# Designing a minibinder for a TerB family protein

The target is a TerB family tellurite resistance protein from Bacteroidales.

Target sequence: MNLDLSYKEKIAILYAIKCMMAADGTVVSQEMDLLNKICSMMHVGQNEFNQALEMQNETAVHILKDMSQDKRNLLAYFLQDMARVDGHIDDRERMYFLKLNEALKFTNLHNI

Starting binder: DLDEDIEELEELLKRIARMFPRMMKDISSDKDGKKFLKLIVKKIKSKDEKSVKTAQIYAFFFFTNNGADPEDLEELFRLFTEAIKIMRRIRERQ

Predicted complex (target, then binder):
Amino acid sequence: MNLDLSYKEKIAILYAIKCMMAADGTVVSQEMDLLNKICSMMHVGQNEFNQALEMQNETAVHILKDMSQDKRNLLAYFLQDMARVDGHIDDRERMYFLKLNEALKFTNLHNI
Amino acid sequence: DLDEDIEELEELLKRIARMFPRMMKDISSDKDGKKFLKLIVKKIKSKDEKSVKTAQIYAFFFFTNNGADPEDLEELFRLFTEAIKIMRRIRERQ
């Protein structure tokens, strides 16, 4: 997957993913495996994931809003994969995703 | 049973925090890794559910990517999962 993500765009995407993981009830090992796969696809690792912890929400949302539609849809794809990993979506995960969709206007959504 | 849940949570969080120094001895790490884990321990001690979930995510990612023993990772997962379940029970009773 080659969308020429900038370094700061990668950090902001990781920020959104960790927020969704932290929103639901219990983090499962399958979510951790998927997170590592996403990091590999973006060519990032521990240093970048640690930077996402320190990123402020407003900064992350600003970066995500400035991304092209294809990049925002990549984020939506990652979030939907994360939500599917355990077969159902917690209400808190759903609320976080809907909030992001209001801000980012994803165009590749299926049922959530 | 609220008092039992609070006591059990305290013990679980102490066990998690004690695992970190032990697991650090078994992996290759630097000064930045030790500083980062102090931040994670602070999040655990906050007893805030969202903070503890964040700590779980970050501790797992850190130790997995630094070659921690799979048995330690599995035990750490069990402790975090149980702690979060207890935190939910306490929240629901309030």

Nothing here is measured; all structures and effects on binding are a model's predictions.

## Candidate 1

Q: Binder Tyr58, in helix 3, packs against target Phe49 and Leu53 and hydrogen-bonds to their backbone. Does Tyr58Trp improve or worsen binding?

A: It greatly worsens predicted binding. No reliable complex emerges, perhaps because the larger ring neither fits nor reproduces the hydrogen bonding.

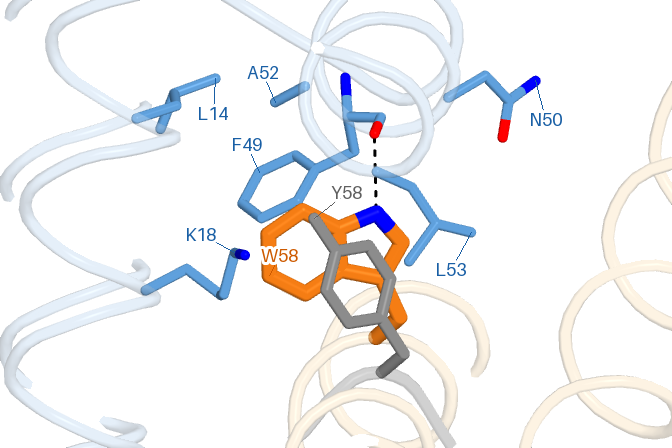
Tyr58Trp by target Phe49 and Leu53, with the old side chain gray, the new orange and target residues blue. Each close-up shows one of several predicted models, with close polar atoms joined by dashes; the description keeps to bonds found in a majority of the models.

## Candidate 2

Q: Tyr58Phe removes only the hydroxyl from that same binder residue. How does complex formation respond?

A: It is predicted to be disfavoured, and the binder's placement becomes uncertain. This version of the interface may depend on the tyrosine's hydrogen bonding.

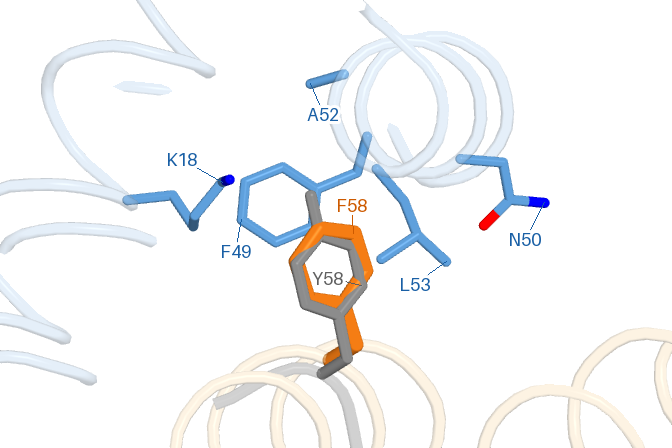
Tyr58Phe by target Phe49 and Leu53.

## Candidate 3

Q: Binder Phe61, in helix 3, touches target Met32, Leu35, Asn36, Cys39, Gln46 and Phe49. Does Phe61Leu compromise recognition?

A: No, predicted recognition improves, making this the baseline. Leucine keeps target Met32, Leu35 and Phe49, while binder Phe36 gains target Gln46 and Phe49, and binder Ile40 reaches target Leu53. Although some helix 3 contacts go, the smaller side chain probably lets the binder settle closer.

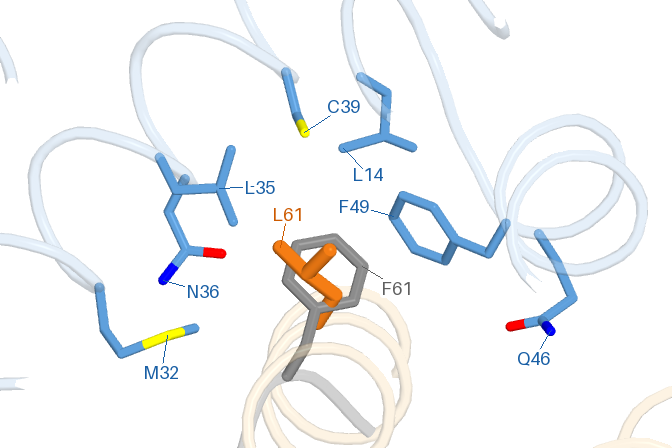
Phe61Leu among target Met32, Leu35 and Phe49.

## Candidate 4

Q: Binder Phe36, in helix 2, covers target Gln46, Phe49, Asn50 and Leu53; binder Phe60 and Phe62 touch target Met32 and Gln46, respectively. What does Phe36Ala/Phe60Trp/Phe62Lys do to the complex's strength?

A: It is predicted to weaken it severely, leaving no dependable arrangement. Losing Phe36's broad hydrophobic cover is a plausible cause, but the mutations cannot be separated.

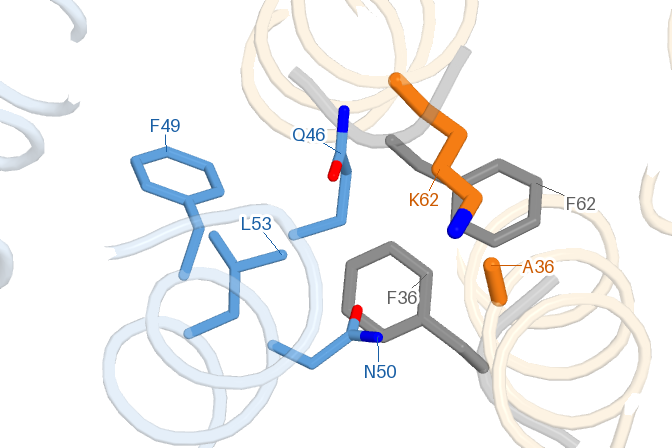
Phe36Ala and Phe62Lys by target Gln46, Phe49 and Leu53.

## Candidate 5

Q: Binder Asn65, in helix 3, now rests on target Phe49. Does Asn65Gln improve or worsen binding?

A: Neither; it looks neutral in the prediction, and the baseline stays. The longer amide keeps that contact and hydrogen-bonds to the backbone of target Val44, but binder Phe36 loses target Gln46, possibly offsetting the gain.

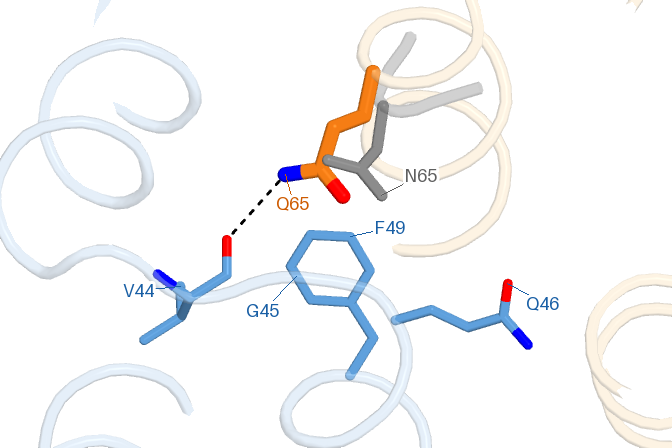
Asn65Gln by target Val44 and Phe49.

## Candidate 6

Q: Binder Leu39, in helix 2, leans on target Leu53. Predict the effect of Leu39Ser on complex formation.

A: It is predicted to be essentially unaffected, so leucine stays. Serine only grazes target Leu53 and Glu54, suggesting that this packing contributes little.

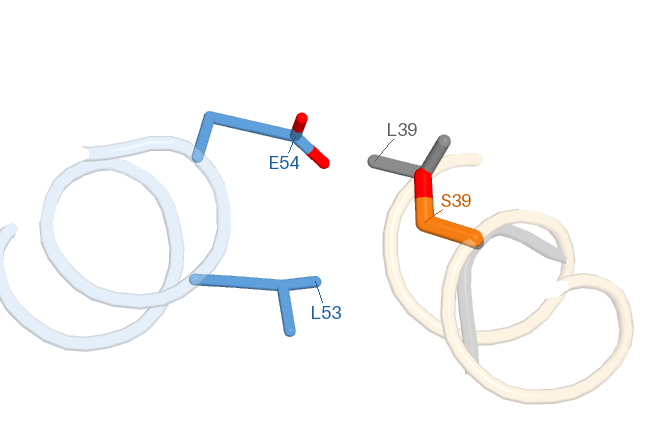
Leu39Ser by target Leu53 and Glu54.

## Candidate 7

Q: With Leu61 in place, binder Tyr58 packs against target Lys18, Ala52 and Leu53, without its earlier hydrogen bonding. Does Tyr58Phe compromise recognition here?

A: No, predicted recognition improves, and the mutation joins the baseline. Phenylalanine keeps those contacts and adds target Phe49. Burying a hydroxyl without a partner is costly, which may explain why the mutation that hurts in candidate 2 helps here.

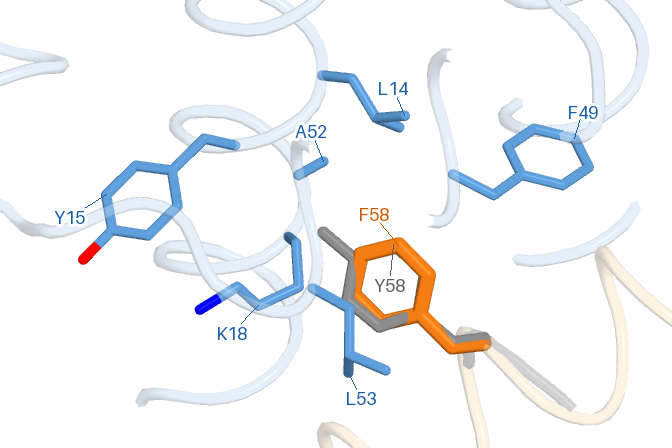
Tyr58Phe among target Lys18, Phe49, Ala52 and Leu53.

## Candidate 8

Q: Binder Thr54, in helix 3, touches target Lys18. What does Thr54Asp do to the complex's strength?

A: It weakens the modelled complex. Aspartate forms a salt bridge with that lysine, but binder Lys53 loses its hydrogen bond to the backbone of target Gly25. The bridge may not repay that loss and the cost of stripping water from a charge.

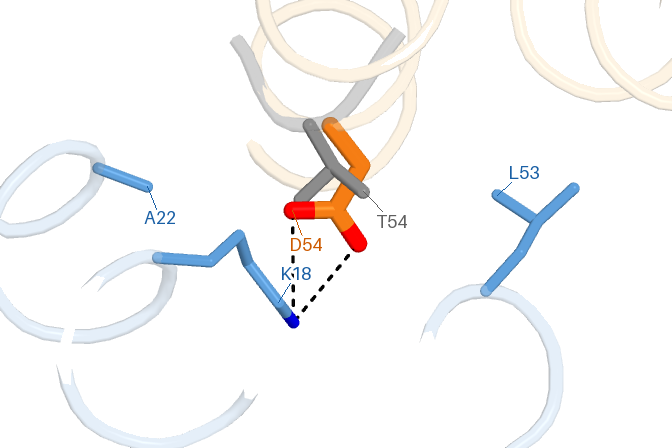
Thr54Asp by target Lys18.

## Candidate 9

Q: Binder Leu39 touches target Leu53 and Glu54, binder Thr54 touches target Lys18, and binder Arg91, in helix 4, lies near target Arg92. Does Leu39Tyr/Thr54Val/Arg91Ile improve or worsen binding?

A: It sharply worsens predicted binding. No trustworthy complex remains, so contacts cannot show which mutation is responsible.

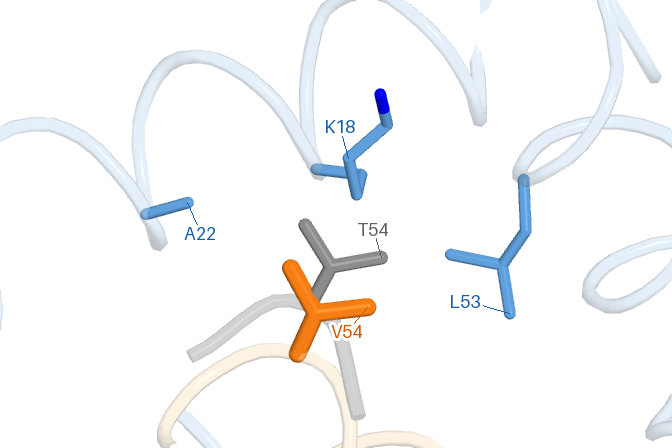
Thr54Val by target Lys18, Ala22 and Leu53.

## Candidate 10

Q: In binder helix 3, Lys50 brushes target Ala22, Phe62 meets target Gln46, and Asn65 meets target Phe49. Predict the effect of Lys50Ile/Phe62Thr/Asn65Phe on complex formation.

A: Little change is predicted, and the baseline stands. Ile50 remains marginal, Thr62 hydrogen-bonds to target Gln46, and Phe65 covers target Gly45 and Phe49. Binder Asp32 gains target Gln46, Asn47 and Asn50, but binder Phe36 and Lys43 lose packing, so the changes may cancel.

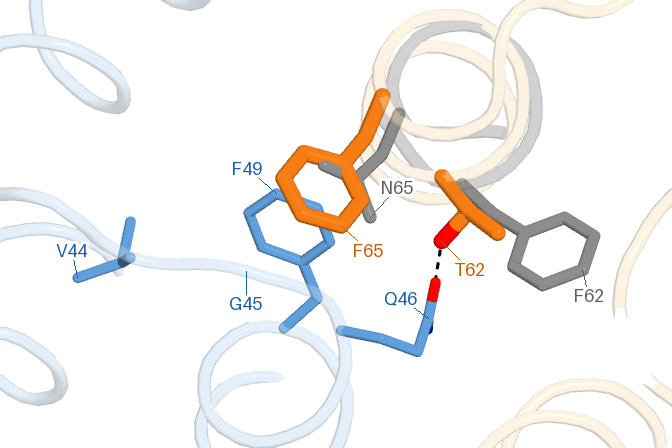
Asn65Phe and Phe62Thr by target Gly45, Gln46 and Phe49.

## Candidate 11

Q: Binder Thr81, in helix 4, just reaches target loop residues Thr26 and Val27. Does Thr81Asn compromise recognition?

A: No, predicted recognition is about the same, and threonine stays. Asparagine packs against target Thr26 and hydrogen-bonds to target Val27's backbone, perhaps merely replacing a bond to water.

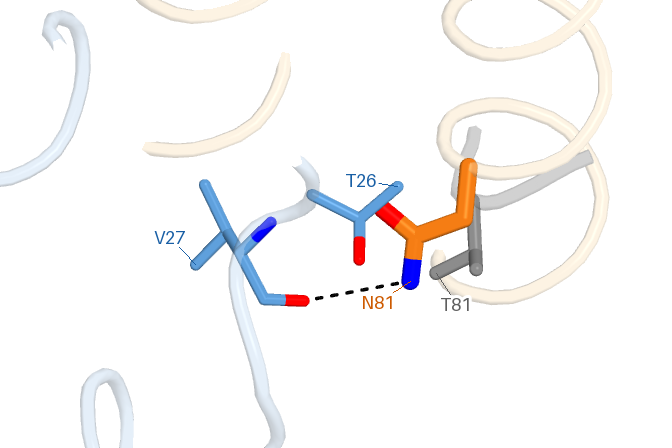
Thr81Asn by target Thr26 and Val27.

## Candidate 12

Q: Binder Arg91 sits near target Arg92, which is also positive. What does Arg91Tyr do to the complex's strength?

A: Nothing notable is predicted, so arginine stays. Tyrosine removes the like-charge pairing but finds no lasting contact. Water probably screens the repulsion already.

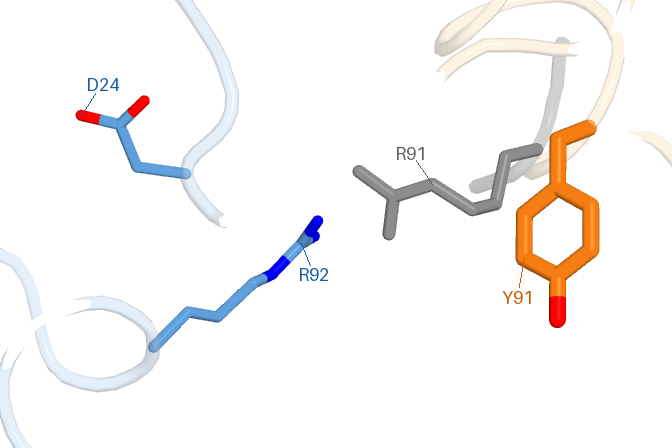
Arg91Tyr by target Asp24 and Arg92.

## Candidate 13

Q: Binder Phe77, in helix 4, spans target Val27, Val28, Ser29 and Met32. Does Phe77Leu improve or worsen binding?

A: Neither, according to the model, and the baseline is unchanged. Leucine retains only target Ser29; the contacts do not explain why losing the rest costs so little.

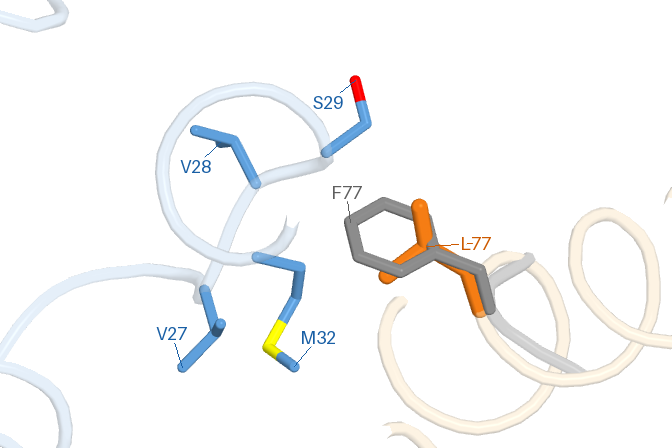
Phe77Leu by target Val27, Val28, Ser29 and Met32.

## Candidate 14

Q: Binder Phe58 nestles among target Lys18, Phe49, Ala52 and Leu53; binder Lys85 skims target Thr26, and binder Arg91 neighbours target Arg92. Predict the effect of Phe58Gly/Lys85Ile/Arg91Gln on complex formation.

A: It is predicted to be strongly disfavoured, with no convincing fit. Glycine would empty a hydrophobic pocket and loosen helix 3, making it the likeliest cause, though it is not tested alone.

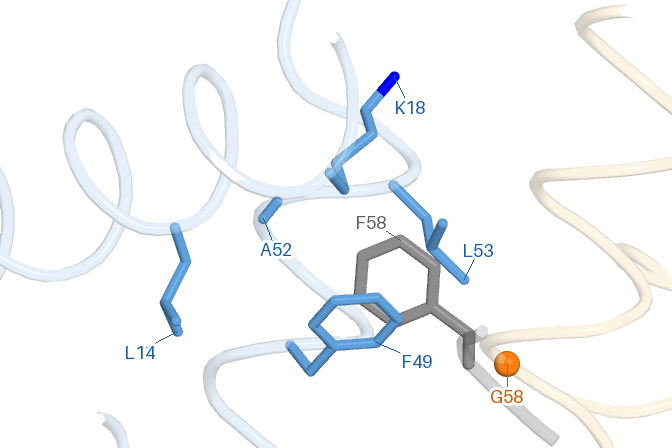
Phe58Gly among target Lys18, Phe49, Ala52 and Leu53.

## Candidate 15

Q: Binder Gln56, in helix 3, hardly contacts target Val27. Does Gln56Tyr compromise recognition?

A: Yes, predicted recognition is badly compromised. Tyrosine packs against target Val27 and Met32, while binder Phe77 loses target Val27. Since Phe77Leu gives up that contact harmlessly, crowding by the new ring may matter more than the loss itself.

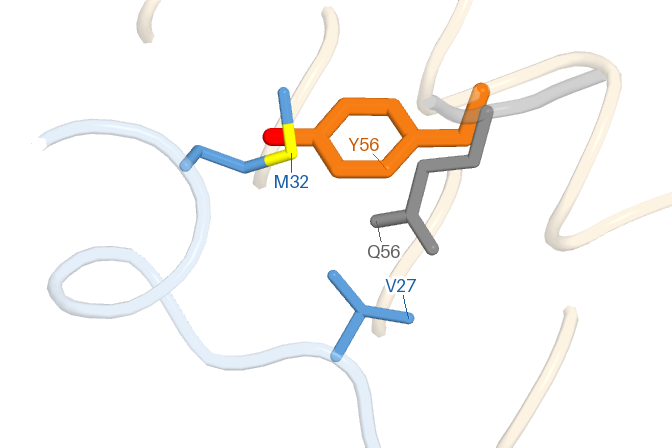
Gln56Tyr by target Val27 and Met32.

## Candidate 16

Q: Binder Phe60, Phe62 and Asn65 touch target Met32, Gln46 and Phe49, respectively. What does Phe60Tyr/Phe62Asn/Asn65Gln do to the complex's strength?

A: It strengthens the modelled complex and becomes the baseline. Tyr60 keeps target Met32, Asn62 hydrogen-bonds to target Gln46 and touches target Phe49, and Gln65 bonds to target Val44's backbone. Binder Asp32 also engages target Gln46, Asn47 and Asn50, while binder Ile57 loses target Lys18.

Polar partners plausibly suit this amide-rich patch, but no single mutation earns the credit. Asn65Gln alone is neutral on an earlier baseline, and similar contacts in candidate 10 bring no net gain.

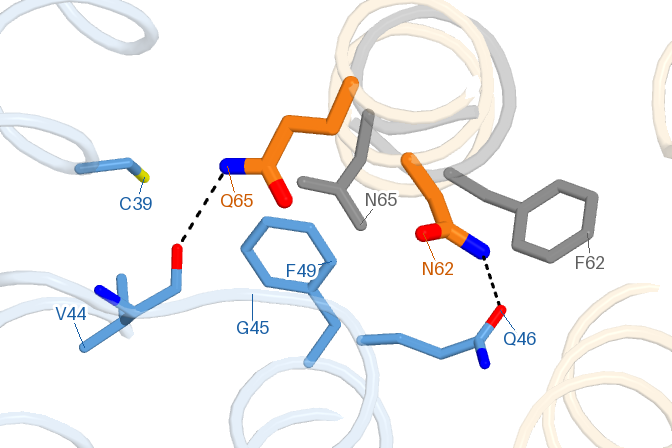
Asn65Gln and Phe62Asn by target Val44, Gln46 and Phe49.

## Candidate 17

Q: Binder Asp32, in helix 2, touches target Gln46 and hydrogen-bonds to target Asn47 and, through backbone, Asn50. Binder Asp1 and Leu37 have no stable target contacts. Does Asp1Met/Asp32Glu/Leu37Gln improve or worsen binding?

A: Neither; predicted binding holds level, and the baseline stays. Met1 and Gln37 remain out of contact. Glu32 leaves target Gln46 and trades hydrogen bonding with target Asn47 for more with target Asn50, apparently an even exchange.

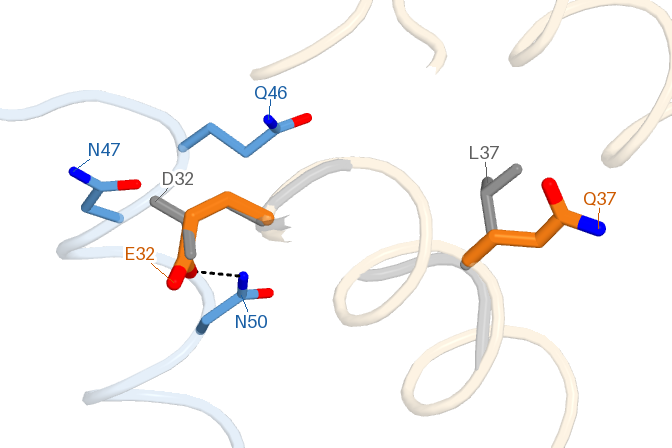
Asp32Glu and Leu37Gln, with target Gln46, Asn47 and Asn50.

## What this target wants

The best design is candidate 16, carrying Tyr58Phe/Phe60Tyr/Phe61Leu/Phe62Asn/Asn65Gln. Its interface is confidently modelled, and its predicted binding is far better than the starting binder's.

Final binder: DLDEDIEELEELLKRIARMFPRMMKDISSDKDGKKFLKLIVKKIKSKDEKSVKTAQIFAYLNFTQNGADPEDLEELFRLFTEAIKIMRRIRERQ

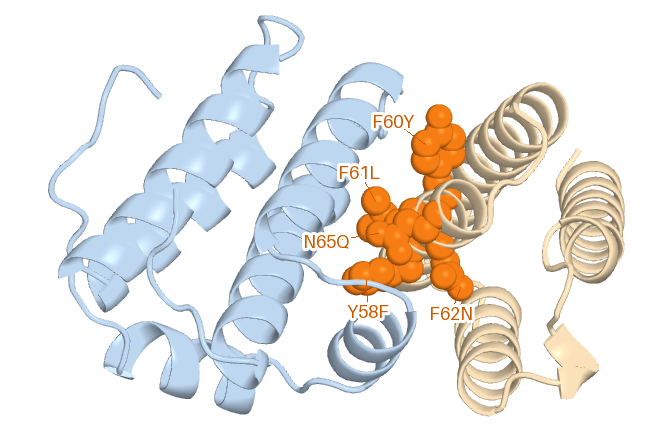
The final complex, with the target pale blue, the binder pale orange and mutated side chains as orange spheres.

The predictions favor a closely fitted hydrophobic centre on binder helix 3. Leucine at 61 suits target Met32, Leu35 and Phe49, and once it is present, phenylalanine at 58 suits the pocket lined by target Leu14, Lys18, Phe49, Ala52 and Leu53. Alongside, binder Ile57 covers target Met21, Val27 and Met32, and binder Phe36 covers target Phe49 and Leu53.

Around that centre, they favor binder Asn62 and Gln65, taken together with Tyr60, with the amides facing target Gln46 and the Val44 backbone. Binder Asp32 meets target Asn47 and Asn50. Positions 39, 77, 81 and 91 each tolerate a substitution without benefit.

The predictions argue against tryptophan at 58, tyrosine at 56, aspartate at 54, and combinations that strip the ring from 36 or 58. An added hydrogen bond or salt bridge does not by itself improve predicted binding, and a mutation's value can reverse when a neighbour changes.